The target is a DUF423 domain-containing protein from Bacteroidota.

Target sequence: MKEGKISDKAFIWAGSLITGTGVILGAMGAHWLRNNISIVDLQSFETGVRYQLIHGLAILILGVLPKSFQGTMVKFIFHAFWIGVMLFSGSIYLLATREVTMLHLGWLGPVTPVGGVFLITGWALLFFTSIRQVKEG

Starting binder sequence: SEKQLQQQLQLLEAMIKGALRITAAPIEVDNNDDDDDEKNFKIVSDAVSKSVKDVTDVYFEIQQQ

Modelled complex:
Amino acid sequence: MKEGKISDKAFIWAGSLITGTGVILGAMGAHWLRNNISIVDLQSFETGVRYQLIHGLAILILGVLPKSFQGTMVKFIFHAFWIGVMLFSGSIYLLATREVTMLHLGWLGPVTPVGGVFLITGWALLFFTSIRQVKEG
Amino acid sequence: SEKQLQQQLQLLEAMIKGALRITAAPIEVDNNDDDDDEKNFKIVSDAVSKSVKDVTDVYFEIQQQ
Repeated sequence: MKEGKISDKAFIWAGSLITGTGVILGAMGAHWLRNNISIVDLQSFETGVRYQLIHGLAILILGVLPKSFQGTMVKFIFHAFWIGVMLFSGSIYLLATREVTMLHLGWLGPVTPVGGVFLITGWALLFFTSIRQVKEG
Repeated sequence: SEKQLQQQLQLLEAMIKGALRITAAPIEVDNNDDDDDEKNFKIVSDAVSKSVKDVTDVYFEIQQQ
């Protein structure tokens, strides 16, 4: 028996973990970072939180999609979403907090748009998968 | 500014093109065996690598403007 598929439980624990840590990071931005970084950097940090929350919830949704939707494409969508969040929001968090952490990681600049590519890919795959399901139904 | 907007649109275009390349990758979805998964991983990985390179190149091209 092969276990190449990602189970519904994995989507739910990954989505809950990503969303839950996003809530914690959002609270950190509101309470600690507000007085310690520039308003431009705080706005960037908050964008990172927003994208993490959106895609954490998107991953939870993958775990409750009908069986007819699930297959190889949902696996790719899941990877696109979590990898995309790590690259997009992760790079933003590190760049926006550089004055507090003293980690000057300027080379992360292109990582943010690369993360965006993964996120767009995930949504594109989901959209085109939905079109295929409609045609087969 | 108009220059900044043009640069943002240039980067967005590269990101969308990169995402569409990955989305269009010719994978086998009719079988669920391990051989198809391994072939599909290689095909997707190659598309991802090319898209990452292209977006990164555009990012640094913009920084030189």

All structures and binding outcomes here are model predictions, not measurements.

## Phe60→Met

Problem: What does Phe60→Met do in the binder's second helix?

Solution: By the model, the mutant is about as likely to bind, and the parent sequence stays. Phe60 rests against the target's Pro110, which Met60 only grazes. A close fit at this position appears dispensable.

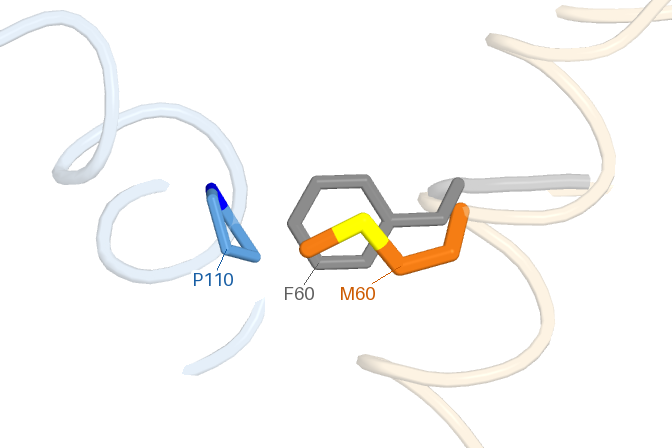
Phe60→Met beside Pro110, with the old side chain gray, the new one orange and target residues blue. Only one of the repeated predictions is pictured each time, with dashes for its possible hydrogen bonds; the text follows the consensus of the predictions, so the two can differ.

## Asp34→Glu

Problem: Does Asp34→Glu, in the binder's loop, matter?

Solution: The predicted chance of binding hardly moves, so Asp34 remains. Neither residue holds a lasting contact with the target, and the mutation preserves the negative charge.

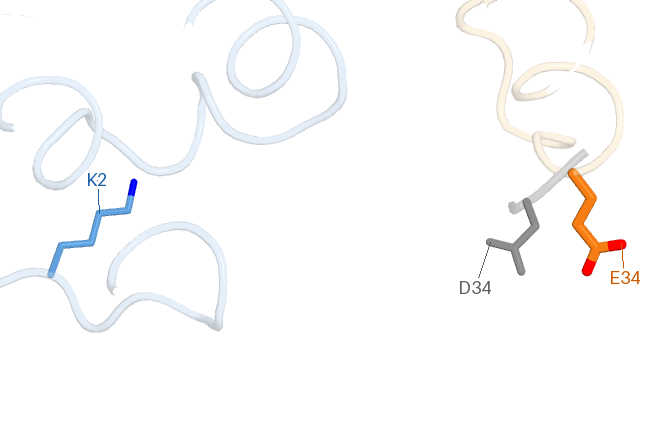
Asp34→Glu, shown with the target's Lys2.

## Ala19→Ile

Problem: How does the binder's first helix respond to Ala19→Ile?

Solution: The model makes this mutant far less likely to bind, and it is dropped. Ala19 sits against the target's Ile120 and Thr121, but with isoleucine no reliable complex emerges. The larger, branched side chain probably cannot fit where a methyl group lets the helices lie close.

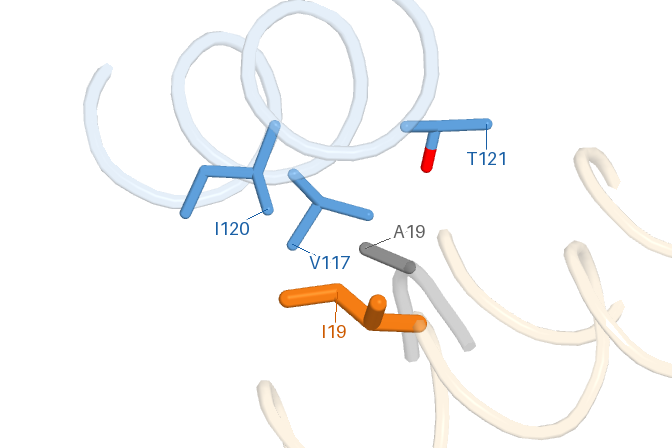
Ala19→Ile with the target's Val117, Ile120 and Thr121.

## Leu11→Phe

Problem: What follows from Leu11→Phe, earlier in the same helix?

Solution: Binding becomes much less likely in the model, so Leu11 stays. Leucine touches the target's Pro113, whereas the mutant has no dependable placement. Both residues are hydrophobic, which suggests that the rigid ring's bulk is the trouble.

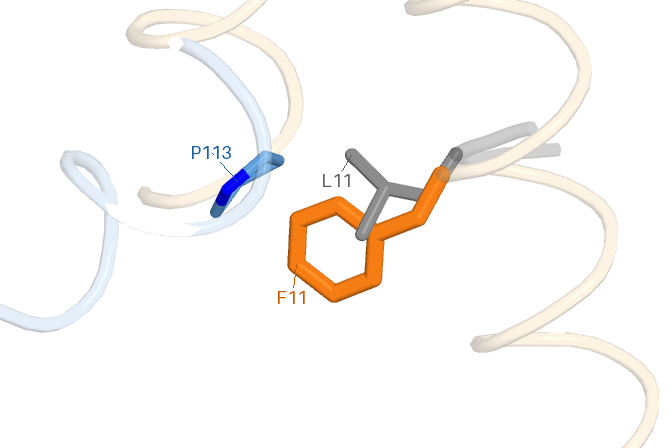
Leu11→Phe next to the target's Pro113.

## Val55→Ile

Problem: What is the effect of Val55→Ile in the binder's second helix?

Solution: The mutant is far less likely to bind, by the model, and is discarded. Val55 meets the target's Pro113, and Ile55 reaches Val114 and Val117 as well. These added contacts do not explain the decline, though the extra carbon may crowd a snug site.

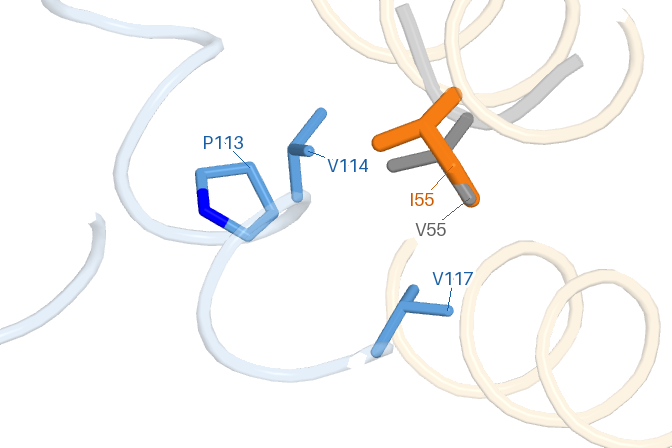
Val55→Ile with the target's Pro113, Val114 and Val117.

## Ile27→Asn

Problem: How does Ile27→Asn fare, late in the binder's first helix?

Solution: Predicted binding is much less likely, and the parent sequence stands. Ile27 lies against the target's Met73 and Phe76, while the model cannot dock the mutant with confidence. A polar amide may be costly beside this greasy patch, and asparagine is also a poor helix former.

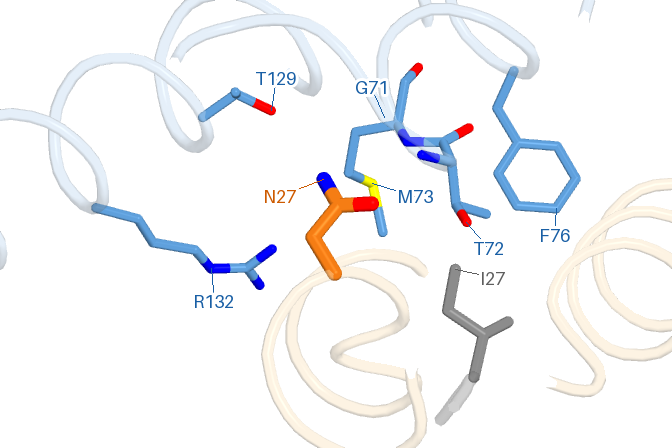
Ile27→Asn, laid onto the parent sequence's pose, near target residues including Met73, Phe76 and Arg132.

## Tyr59→Leu

Problem: What happens with Tyr59→Leu in the binder's second helix?

Solution: The modelled likelihood of binding falls sharply, so Tyr59 is retained. Tyrosine covers the target's Gly109 and Pro110, and with leucine the arrangement becomes uncertain. Glycine and proline offer a shallow surface that plausibly suits a flat aromatic ring better than a branched chain.

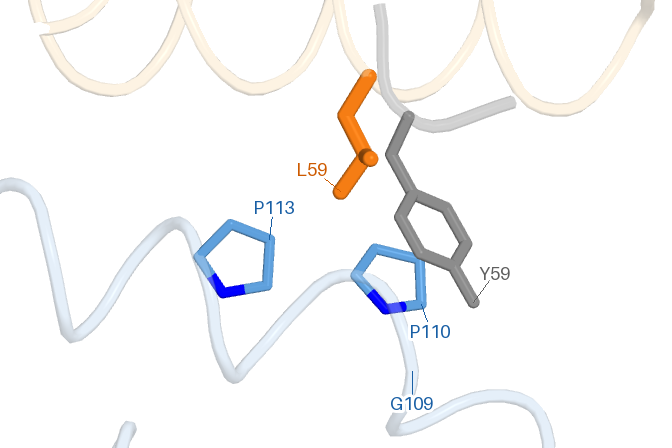
Tyr59→Leu with the target's Gly109, Pro110 and Pro113.

## Val29→Ile

Problem: Does Val29→Ile, near the end of the binder's first helix, change anything?

Solution: The model finds the mutant about equally likely to bind, and Val29 stays. Valine just brushes the target's Met73, while isoleucine settles against both Thr72 and Met73. This spot seems to have room for a larger side chain without rewarding it.

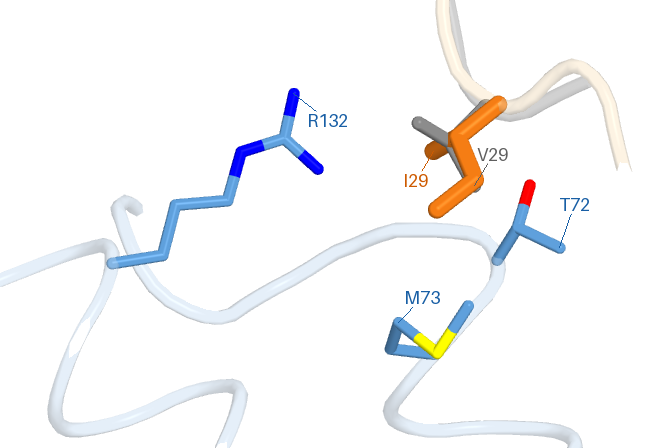
Val29→Ile with the target's Thr72, Met73 and Arg132.

## Ile27→Ala

Problem: What does Ile27→Ala do to the binder's first helix?

Solution: Binding is roughly as likely as before, by the model, and the mutation is not adopted. Ala27 gives up the contacts with the target's Met73 and Phe76, but the binder's Pro26 takes them over, and its Asp30 forms a salt bridge with the target's Arg132. These gains may compensate. Since isoleucine is replaceable, the asparagine result probably reflects that residue's own drawbacks.

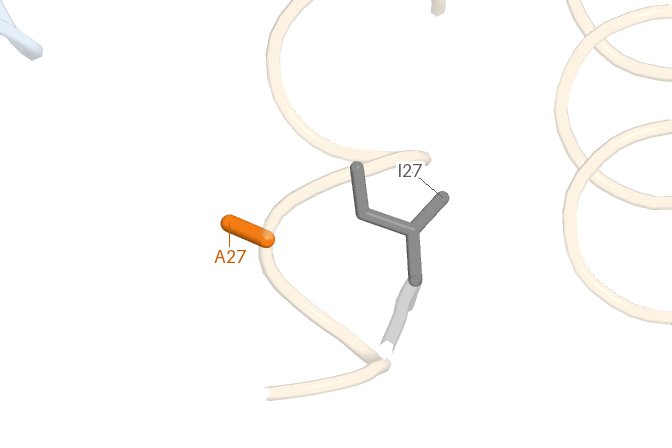
Ile27→Ala, with the old binder laid onto the new pose and no target residue near enough to draw.

## Ala19→Thr

Problem: What comes of Ala19→Thr in the binder's first helix?

Solution: This mutant is much less likely to bind in the model, so Ala19 remains. Thr19 still touches the target's Ile120 and Thr121, and the binder's Val55 picks up Val114. However, the binder's Met15 loses Ile120 and its Thr23 loses Ala124. Like isoleucine, threonine branches next to the backbone, and it may wedge the helices apart.

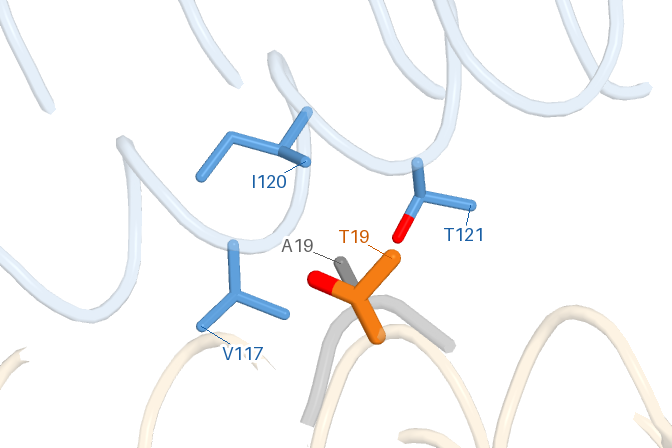
Ala19→Thr with the target's Val117, Ile120 and Thr121.

## Met15→Thr

Problem: How does Met15→Thr affect the binder's first helix?

Solution: The model rates binding as far less likely, and the mutant is set aside. Met15 stretches across the target's Pro113, Gly116, Val117 and Ile120, whereas Thr15 yields no trustworthy complex. A short, polar side chain probably cannot fill the hollow over the glycine.

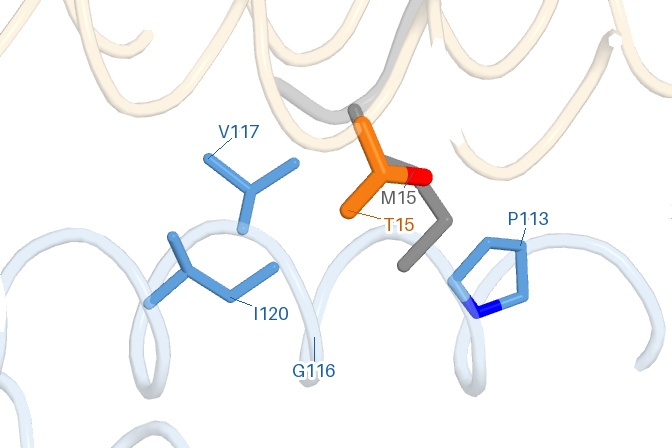
Met15→Thr with the target's Pro113, Gly116, Val117 and Ile120.

## Met15→Ala

Problem: And what about Met15→Ala at the same binder position?

Solution: It too is far less likely to bind, by the model, and Met15 is kept. Methionine's span from the target's Pro113 to Ile120 is gone, and the binder's placement is again unclear. Alanine is nonpolar and favors helices, so lost reach is the likeliest cause shared with threonine.

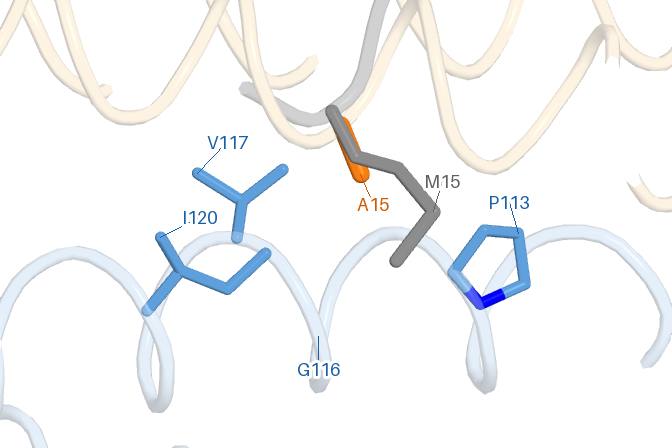
Met15→Ala with the target's Pro113, Gly116, Val117 and Ile120.

## Val48→Asn

Problem: What results from Val48→Asn in the binder's second helix?

Solution: The computed chance of binding drops steeply, leaving the parent sequence in place. Val48 leans on the target's Phe118, but the mutant finds no convincing position. Asparagine may be unwelcome beside that nonpolar ring, or it may unsettle the binder's own helix.

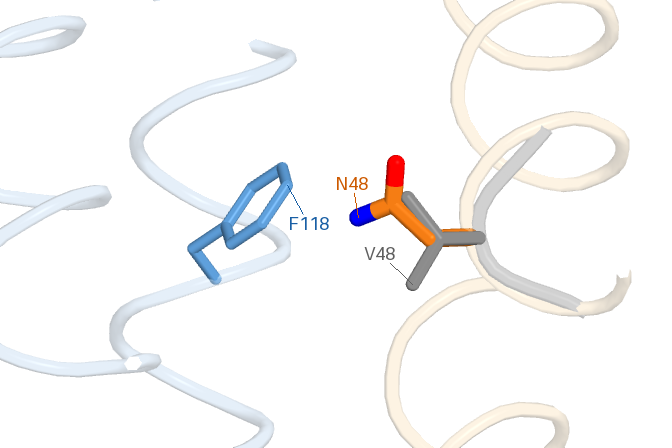
Val48→Asn, laid onto the parent sequence's pose, beside the target's Phe118.

## Phe60→Tyr

Problem: What does Phe60→Tyr do in the binder's second helix?

Solution: The mutant is more likely to bind, by the model, and becomes the parent sequence. Both rings rest on the target's Pro110, so the contacts do not explain the gain. The hydroxyl may suit a partly exposed position, though no new hydrogen bond to the target appears.

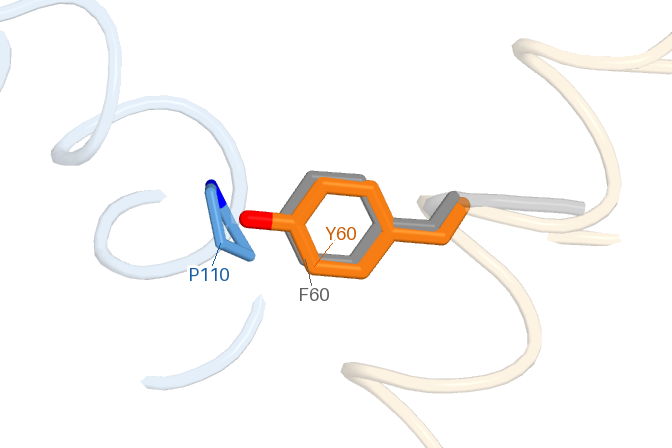
Phe60→Tyr beside the target's Pro110.

## Pro26→Val

Problem: With Tyr60 in place, how does Pro26→Val fare in the binder's first helix?

Solution: The model finds binding more likely, and Val26 joins Tyr60 in the parent sequence. Pro26 has no persistent contact, whereas valine nestles against the target's Phe76 and Leu125. The binder's Ile27 leaves Phe76 and takes over Phe128 from Thr23, while its Ala19 gains Val117 and its Asp30 gains Met73. The benefit may come from hydrophobic packing, from restoring a helical backbone hydrogen bond that proline cannot donate, or from both.

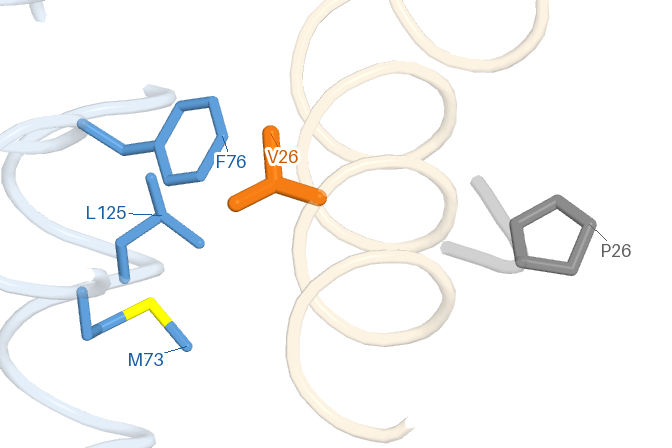
Pro26→Val, with the old binder laid onto the new pose, near the target's Met73, Phe76 and Leu125.

## Tyr60→Trp

Problem: What is the effect of Tyr60→Trp in the binder's second helix?

Solution: The predicted likelihood of binding is essentially unchanged, so Tyr60 stays. Tryptophan keeps the contact with the target's Pro110 and extends to Trp107. The position evidently accommodates a larger ring, but the added reach brings no clear advantage.

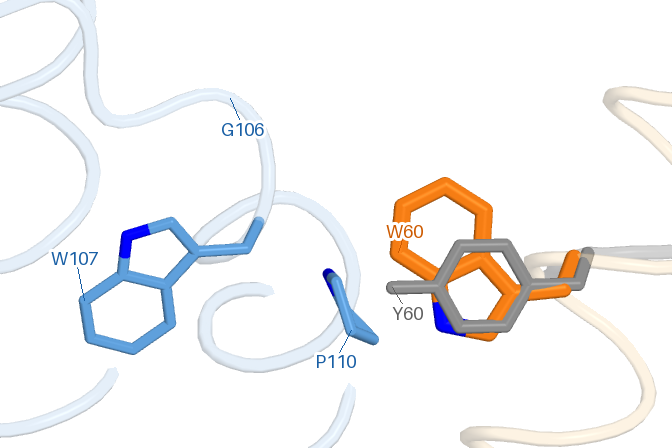
Tyr60→Trp with the target's Gly106, Trp107 and Pro110.

## Leu11→Ser

Problem: How does the binder's first helix take Leu11→Ser?

Solution: By the model, this mutant is about as likely to bind, and Leu11 remains. Serine lets go of the target's Pro113, while the binder's Met15 loses Gly116 and its Val55 gains Val117. Leucine's contact thus seems optional, which supports crowding as the reason for the phenylalanine result, although that mutant had an earlier parent sequence.

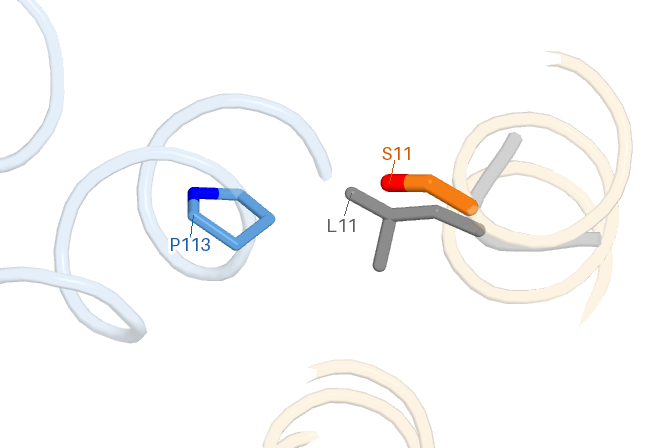
Leu11→Ser next to the target's Pro113.

## Tyr59→Trp

Problem: What follows from Tyr59→Trp in the binder's second helix?

Solution: Binding is neither clearly more nor less likely in the model, and the parent sequence holds. Tryptophan covers the target's Gly109 and Pro110 just as tyrosine does. Set beside the leucine result, this suggests that an aromatic face is what counts.

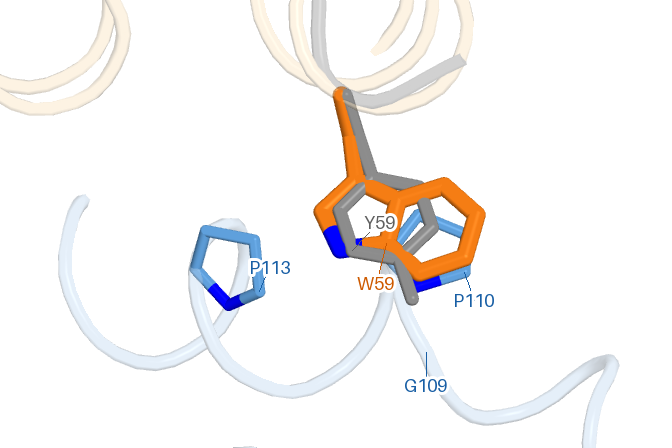
Tyr59→Trp with the target's Gly109, Pro110 and Pro113.

## What the target wants

The best design carries Pro26→Val and Phe60→Tyr. It has a confidently predicted interface and, by the model, is far more likely to bind than the starting binder.

Final binder sequence: SEKQLQQQLQLLEAMIKGALRITAAVIEVDNNDDDDDEKNFKIVSDAVSKSVKDVTDVYYEIQQQ

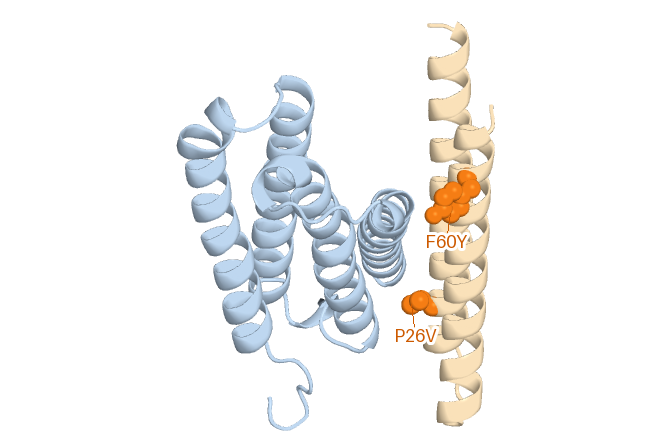
The final complex, with the target pale blue, the binder pale orange and the side chains that differ from the start as orange spheres.

The predictions favor two binder helices lying along a mostly hydrophobic, helical target surface. In the first, position 15 needs a long nonpolar side chain such as methionine over the target's Pro113, Gly116 and Val117. Position 19 does best with small alanine, which lies against Val117, Ile120 and Thr121 and makes a backbone hydrogen bond to Thr121. Valine is preferred to proline at 26, facing Phe76 and Leu125. The binder's Ile22, Thr23 and Asp30 also contribute contacts, including a salt bridge from Asp30 to the target's Arg132, but their importance is untested.

In the second helix, the model favors valine at 55 against the target's Pro113, an aromatic ring at 59 over Gly109 and Pro110, and tyrosine or tryptophan at 60 beside Pro110.

The predictions argue against extra bulk at binder positions 11, 19 and 55, short side chains at 15, leucine at 59, and asparagine at 27 or 48, even though Val48 is not among the final contacts. They tolerate serine at 11, alanine at 27 and conservative changes at 29 and 34. Fit appears to matter more than simply touching more of the target.